Side-chain swaps in a minibinder against an Actinomycetes helix-turn-helix protein

The starting design was an 80-residue helical minibinder, set against a mostly helical patch of a helix-turn-helix domain-containing protein from Actinomycetes.

Target sequence: MPRHKNTVPLPRTSDPLLTIPEVLAELQVSRSTFDDWRKKGLAPRYSKLPNGQLRVRRSDFDTWLAARVEEVA

Starting binder: DAAVRRLIGGSGIGLVAILIRVMKAKIRQLQREYRRLMRQGDYRGAARTMRRVERLQRAREIAIEIYKQKKRALEAALLQ

Here is the predicted structure of the unmutated complex.
Amino acid sequence: MPRHKNTVPLPRTSDPLLTIPEVLAELQVSRSTFDDWRKKGLAPRYSKLPNGQLRVRRSDFDTWLAARVEEVA
Amino acid sequence: DAAVRRLIGGSGIGLVAILIRVMKAKIRQLQREYRRLMRQGDYRGAARTMRRVERLQRAREIAIEIYKQKKRALEAALLQ
């Protein structure tokens, strides 16, 4: 009946929510530039929290950035 | 190559490092897609995917070259 118990599930790869300051730092752009991109539909996908703050999922940010590079490649 | 050099060359060194990492991840994703398409016998799709891999690999090589240039320039400036 006893069996080896080495099958503890590993967590999936983390996919954290980035704050807007973190996104701006990685892109090296101003908040006003990013807000302009949002108005034009050019920004990465984002979510609005109940307190009104914006978050960008790491996977969405990386996907968006890769698309920008691929468009010129 | 010119469009890639303009994009990367106009970017700050921190953003270039991020682009290098992001391109590596995308290349790996496309290589997995390529293998899937080959298993399914979708050879035209596989060929299209491999062309995307090749373009990003070249773009990443250019980004690495430019990153090294920017790093050397920064280090030289700090010594003065």
């Amino acid at each position: 009946m006893p069996r080896h118990k080495n099958t503890v599930p590993l967590p999936r790869t983390s996919d954290p929510l980035l704050t807007i300051p973190e996104v701006l730092a990685e892109l090296q752009v101003s908040r006003s530039t990013f807000d302009d991109w949002r108005k034009k539909g050019l920004a990465p996908r984002y979510s609005k929290l109940p307190n009104g703050q914006l978050r960008v999922r790491r996977s969405d940010f990386d996907t968006w950035l890769a698309a920008r590079v691929e468009e010129v490649a | 190559d010119a469009a890639v050099r303009r994009l990367i060359g106009g970017s700050g060194i921190g953003l270039v490092a991020i682009l290098i990492r992001v391109m590596k991840a995308k290349i790996r994703q496309l290589q997995r897609e390529y293998r899937r398409l080959m298993r399914q016998g979708d050879y035209r799709g596989a060929a299209r995917t491999m062309r995307r891999v090749e373009r990003l690999q070249r773009a990443r090589e250019i980004a690495i070259e430019i990153y090294k240039q920017k790093k050397r320039a920064l280090e030289a400036a700090l010594l003065q």

All structures and changes in binding described here were computed, not measured.

Three binder helices shared the interface. From helix 1, Val4 rested on target Val72 and Ala73, and Leu7 on target Val69. Along helix 2, Ile18 met target Glu26, Leu19 met target Leu65, Val22 covered target Asp62 and Ala66, Met23 lay on target Val69, and Lys26 on target Ala66. From helix 3, Arg52 formed a salt bridge with target Glu70, Leu56 leaned on that same glutamate, and Arg55 sat against target Ala73. This design served as the first lead.

The first candidate changed binder Ala59 to Leu, which produced weaker predicted binding. The alanine, on helix 3, had only grazed target Ala73. The leucine variant could not be placed reliably on the target, so there were no new contacts to explain the loss.

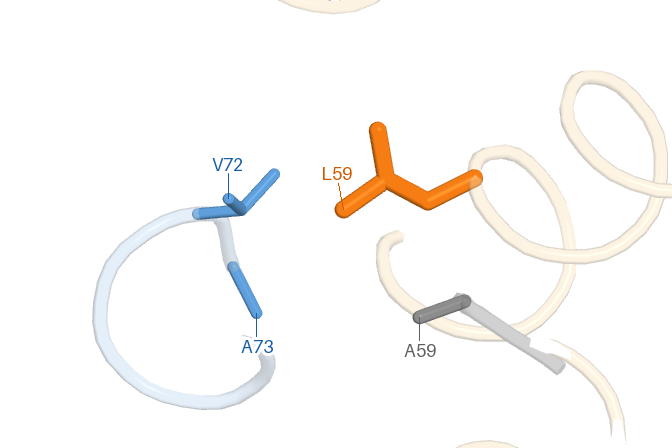
Binder Ala59 to Leu near target Val72 and Ala73, with the old side chain in gray, the new one in orange and target residues in blue. Throughout, dashed lines are the polar contacts of just the one model drawn; some don't hold up in repeat predictions, and the text doesn't count them.

With Ala59 to Met, the binder was predicted to grip the target less well than the current lead. This complex was also uncertain. Since both branched leucine and flexible methionine fared worse than alanine, the spot beside target Ala73 may have had little room for a larger side chain.

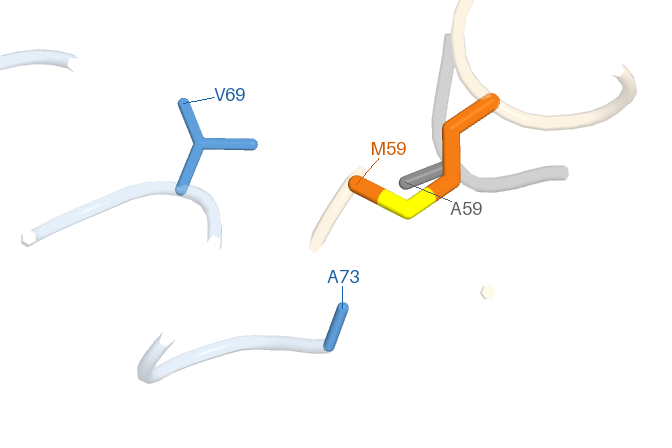
Binder Ala59 to Met, shown with target Val69 and Ala73.

Modeled next was Ile18 to Met, on binder helix 2, and it appeared to impair binding. Isoleucine had rested against target Glu26. Methionine offered a more flexible chain with nothing to complement that negative charge, but without a dependable pose the cause stayed open.

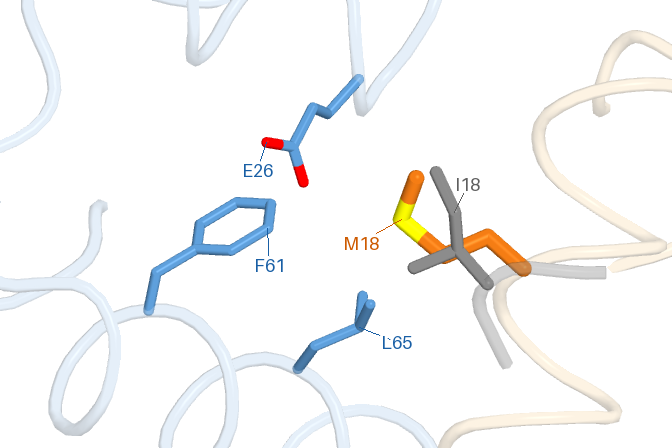
Binder Ile18 to Met beside target Glu26, Phe61 and Leu65.

Given Ile18 to Trp, the candidate was expected to fall short of the current lead in binding. No convincing arrangement of the complex emerged. A bulky aromatic ring apparently suited the neighborhood of target Glu26 less well than isoleucine did.

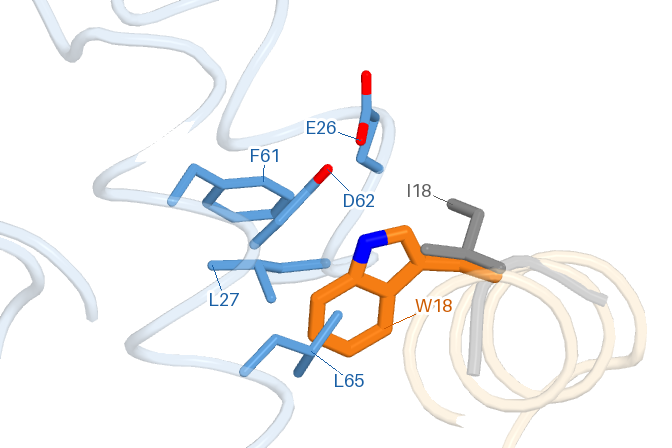
Binder Ile18 to Trp, laid onto the earlier design's pose, with target Glu26, Leu27, Phe61, Asp62 and Leu65.

Swapping binder Val4 to Tyr likely disfavored complex formation. The compact valine on helix 1 had fitted against target Val72 and Ala73, both small and nonpolar. Tyrosine may have been too large for that site, though the variant's placement was too doubtful to show it.

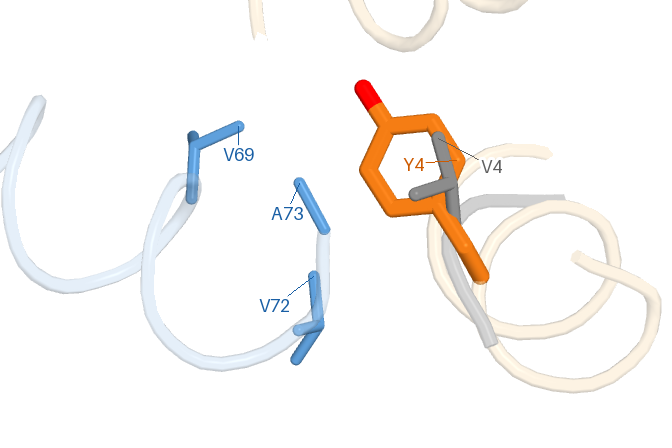
Binder Val4 to Tyr, superimposed on the earlier design's pose, near target Val69, Val72 and Ala73.

With Ala3 to Tyr and Arg52 to Gln in place, the binder appeared to underperform the current lead in predicted binding. Ala3, on helix 1, had only brushed target Val72, while Arg52, on helix 3, had paired with target Glu70. Neutral glutamine could not keep that salt bridge, but the swaps came together and gave no reliable pose, so neither could be blamed alone.

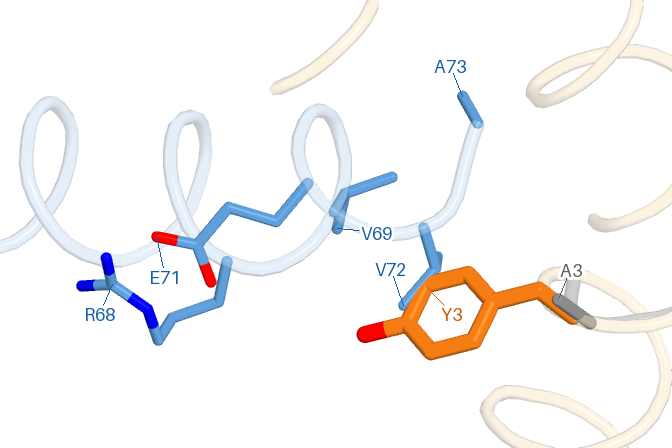
Binder Ala3 to Tyr, laid onto the earlier design's pose, with target Arg68, Val69, Glu71, Val72 and Ala73.

What binder Ile18 to Arg produced was tighter predicted binding. Where isoleucine had simply leaned on target Glu26, arginine formed salt bridges with both Glu26 and Asp62. It also lay against target Arg58, a like charge whose cost the two acids plausibly outweighed.

The binder shifted as well. Its Val4, Leu7 and Leu15 gained contacts with target Val69, Arg68 and Glu26, respectively, while its Val22 left target Ala66 and its Met23 eased away from target Val69. Set beside methionine and tryptophan, arginine suggested that charge mattered here more than size. This candidate became the current lead.

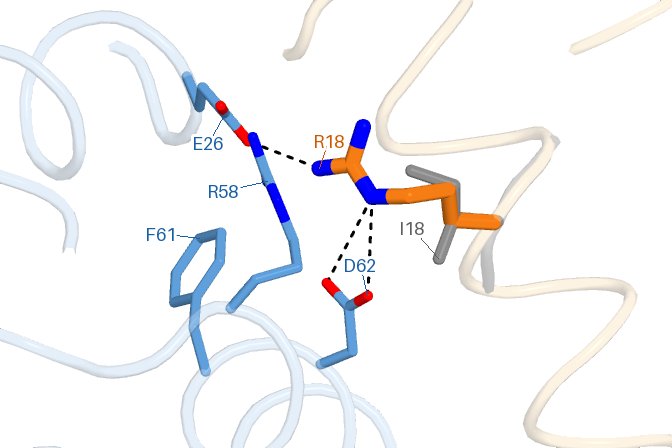
Binder Ile18 to Arg, with the old binder laid onto the new pose, among target Glu26, Arg58, Phe61 and Asp62.

With Met23 to Leu, the binder gripped the target better in the model. Methionine, on helix 2, had been only skimming target Ala66 and Val69, whereas leucine settled onto Ala66, perhaps because a less flexible branched chain suited that small nonpolar surface. Elsewhere, binder Gly12 gained a hydrogen bond with target Glu26, backbone to backbone, while binder Val4 and Leu19 lost their respective contacts with target Val69 and Ala66. Leu23 joined Arg18 in the current lead.

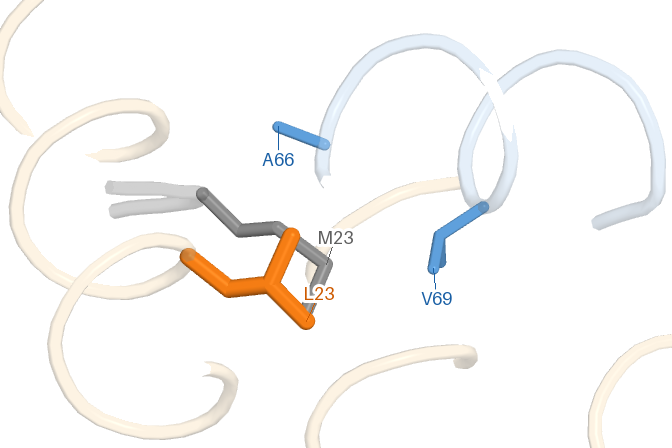
Binder Met23 to Leu beside target Ala66 and Val69.

The next swap modeled was binder Arg18 to Ala, and it appeared to impair binding severely. In the current lead, the arginine lay against target Arg58 and held a salt bridge to target Asp62. Alanine had neither the reach nor the charge for this, and the variant found no well-defined pose, consistent with Arg18 acting as an anchor.

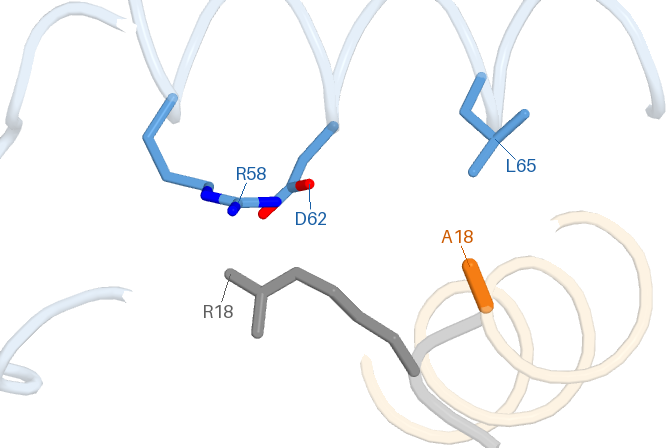
Binder Arg18 to Ala, shown with target Arg58, Asp62 and Leu65.

Given Val4 to Ala, the binder was expected to hold the target less tightly than the current lead. Valine had covered target Val72 and Ala73, but alanine scarcely reached Val72. A hydrogen bond from binder Ser11 to the backbone of target Leu27 also disappeared. Together with the tyrosine result, this pointed to a preference for a medium-sized nonpolar side chain.

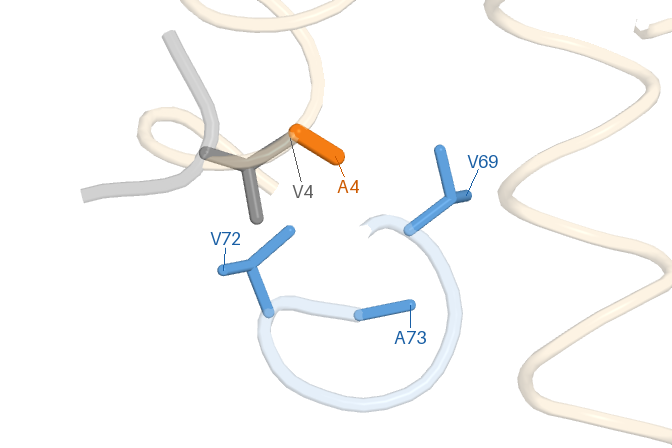
Binder Val4 to Ala near target Val69, Val72 and Ala73.

Changing binder Val4 to Ile likely left complex formation about as favorable as before. Isoleucine kept the contact with target Ala73, though not the one with Val72. Its similar branching and single extra carbon seemed to fall within what the site tolerated. The current lead kept valine.

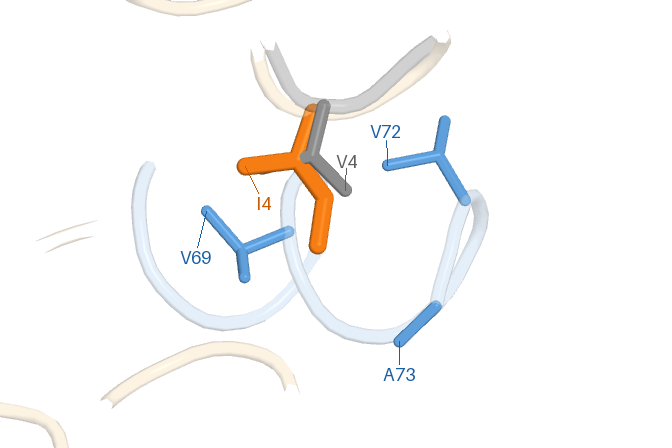
Binder Val4 to Ile alongside target Val69, Val72 and Ala73.

With Leu23 to Met and Arg52 to Pro in place, the binder fell far behind the current lead in computed binding. Leu23 had rested on target Ala66 and Arg52 had bridged to target Glu70, and the new complex was too uncertain to read. Methionine undid an earlier gain, while proline removed a charge and, lacking a backbone amide hydrogen, may have disturbed helix 3. Their shares of the loss could not be separated.

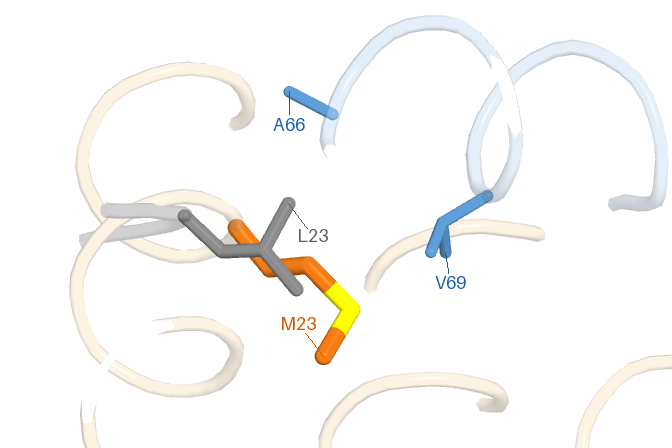
Binder Leu23 to Met, shown with target Ala66 and Val69.

Binder Leu56 to Ala produced essentially unaltered predicted binding. The leucine on helix 3 had pressed against target Glu70, which alanine hardly reached. New contacts may have compensated: binder Lys26 formed a salt bridge with Glu70, binder Leu19 met target Ala66, and binder Ala59 met target Val69. The swap was not carried forward.

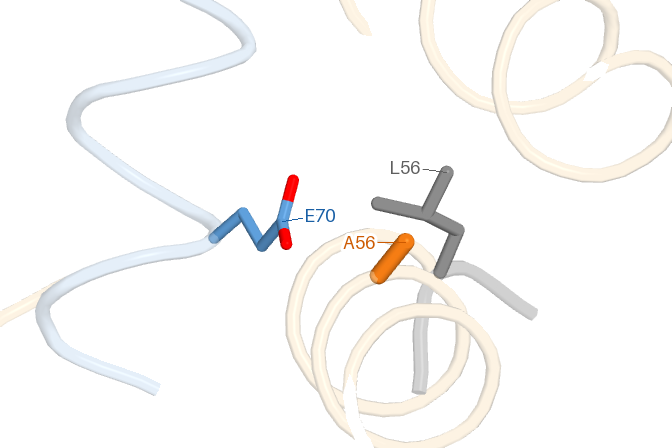
Binder Leu56 to Ala next to target Glu70.

With Leu23 to Val, the binder was predicted to grip the target better. The shorter side chain lay on target Val69 instead of Ala66, trading one nonpolar partner for another, and binder Arg18 gained a contact with target Phe61. Binder Ala3 and Leu7 came away from target Val72 and Arg68, respectively, and binder Ser11 lost its hydrogen bond to the backbone of target Leu27. These mixed changes did not clearly explain the gain. The Val23 candidate became the current lead.

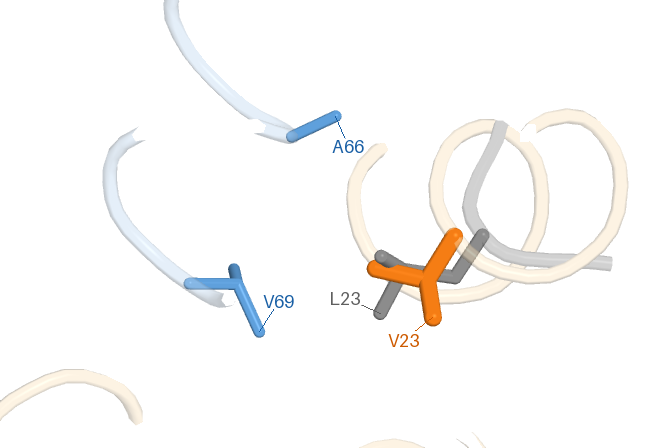
Binder Leu23 to Val beside target Ala66 and Val69.

Ser11 to Met and Val23 to Leu were modeled together in the binder, and they appeared to enhance binding. Ser11, in a loop, had no lasting target contact in the current lead, whereas methionine lightly touched the nonpolar target residues Leu65 and Val69. Binder position 23 moved from target Val69 back to Ala66, and binder Arg18 lost its contact with target Phe61.

Leucine had ranked below valine while Ser11 was present, which suggested that methionine contributed, alone or in combination with leucine. Its faint contacts did little to show how. Both swaps passed into the current lead.

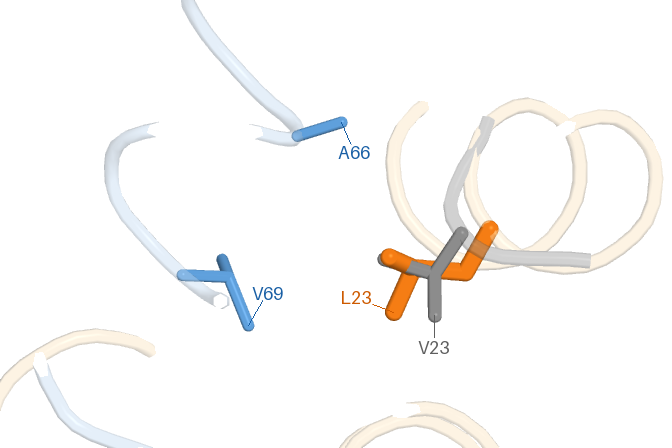
Binder Val23 to Leu near target Ala66 and Val69.

Given binder Leu56 to Arg, the candidate was expected to fall far short of the current lead in binding. Arginine lay against target Glu70, as leucine had, and added a salt bridge to it. However, binder Arg52 lost its own bridge to Glu70, and binder Leu23 and Arg55 came off target Ala66 and Ala73, respectively. New contacts from binder Leu7 to target Arg68 and binder Arg18 to target Phe61 did not make up the difference. The added arginine may have crowded helix 3 with positive charge and competed for an acid that already had a partner.

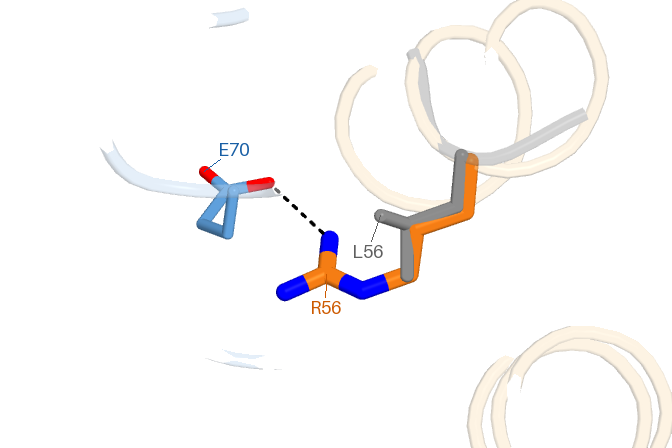
Binder Leu56 to Arg next to target Glu70.

Swapping binder Ile8 to Val likely made no real difference to complex formation. Neither side chain at this helix 1 position kept up a contact with the target, which fitted the neutral result, although binder Ala3 did gain one with target Val72. Isoleucine was retained.

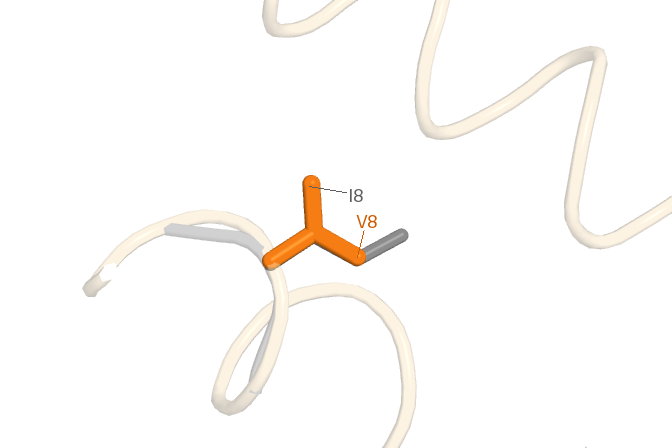
Binder Ile8 to Val, with no target residue close enough to be drawn.

The best design overall differed from the start by Ser11 to Met, Ile18 to Arg and Met23 to Leu. It was predicted to bind far better than the starting design, and its interface was modeled with confidence.

Final binder: DAAVRRLIGGMGIGLVARLIRVLKAKIRQLQREYRRLMRQGDYRGAARTMRRVERLQRAREIAIEIYKQKKRALEAALLQ

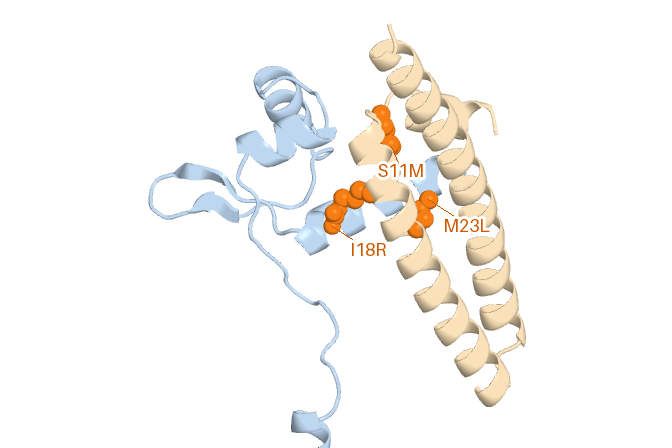
The whole final complex, with the target in pale blue, the binder in pale orange and the side chains that differ from the start as orange spheres.

For this target, the predictions favored a nonpolar binding face flanked by well-placed arginines. At its center, binder Leu15 lay on target Leu27, Phe61 and Leu65, binder Leu19 on target Leu65 and Val69, binder Leu7 on target Val69 and Val72, and binder Val22 on target Asp62 and Ala66, though none of these was varied. Binder position 4 did best with valine or isoleucine. Position 23 preferred valine or leucine to methionine, and the best combination paired leucine there with methionine at loop position 11.

The clearest preference was for arginine at binder position 18, long and positive enough to pair with target Asp62 despite the nearby target Arg58. On the other flank, binder Arg52 and Arg55 both bridged to target Glu70, and the neighboring position 56 was best left uncharged, as leucine or alanine.

The predictions argued against alanine, methionine or tryptophan at binder position 18, alanine or tyrosine at 4, leucine or methionine at 59, and arginine at 56, where one new salt bridge came with the loss of another. They also leaned toward keeping binder Arg52, although it was only ever replaced alongside a second swap.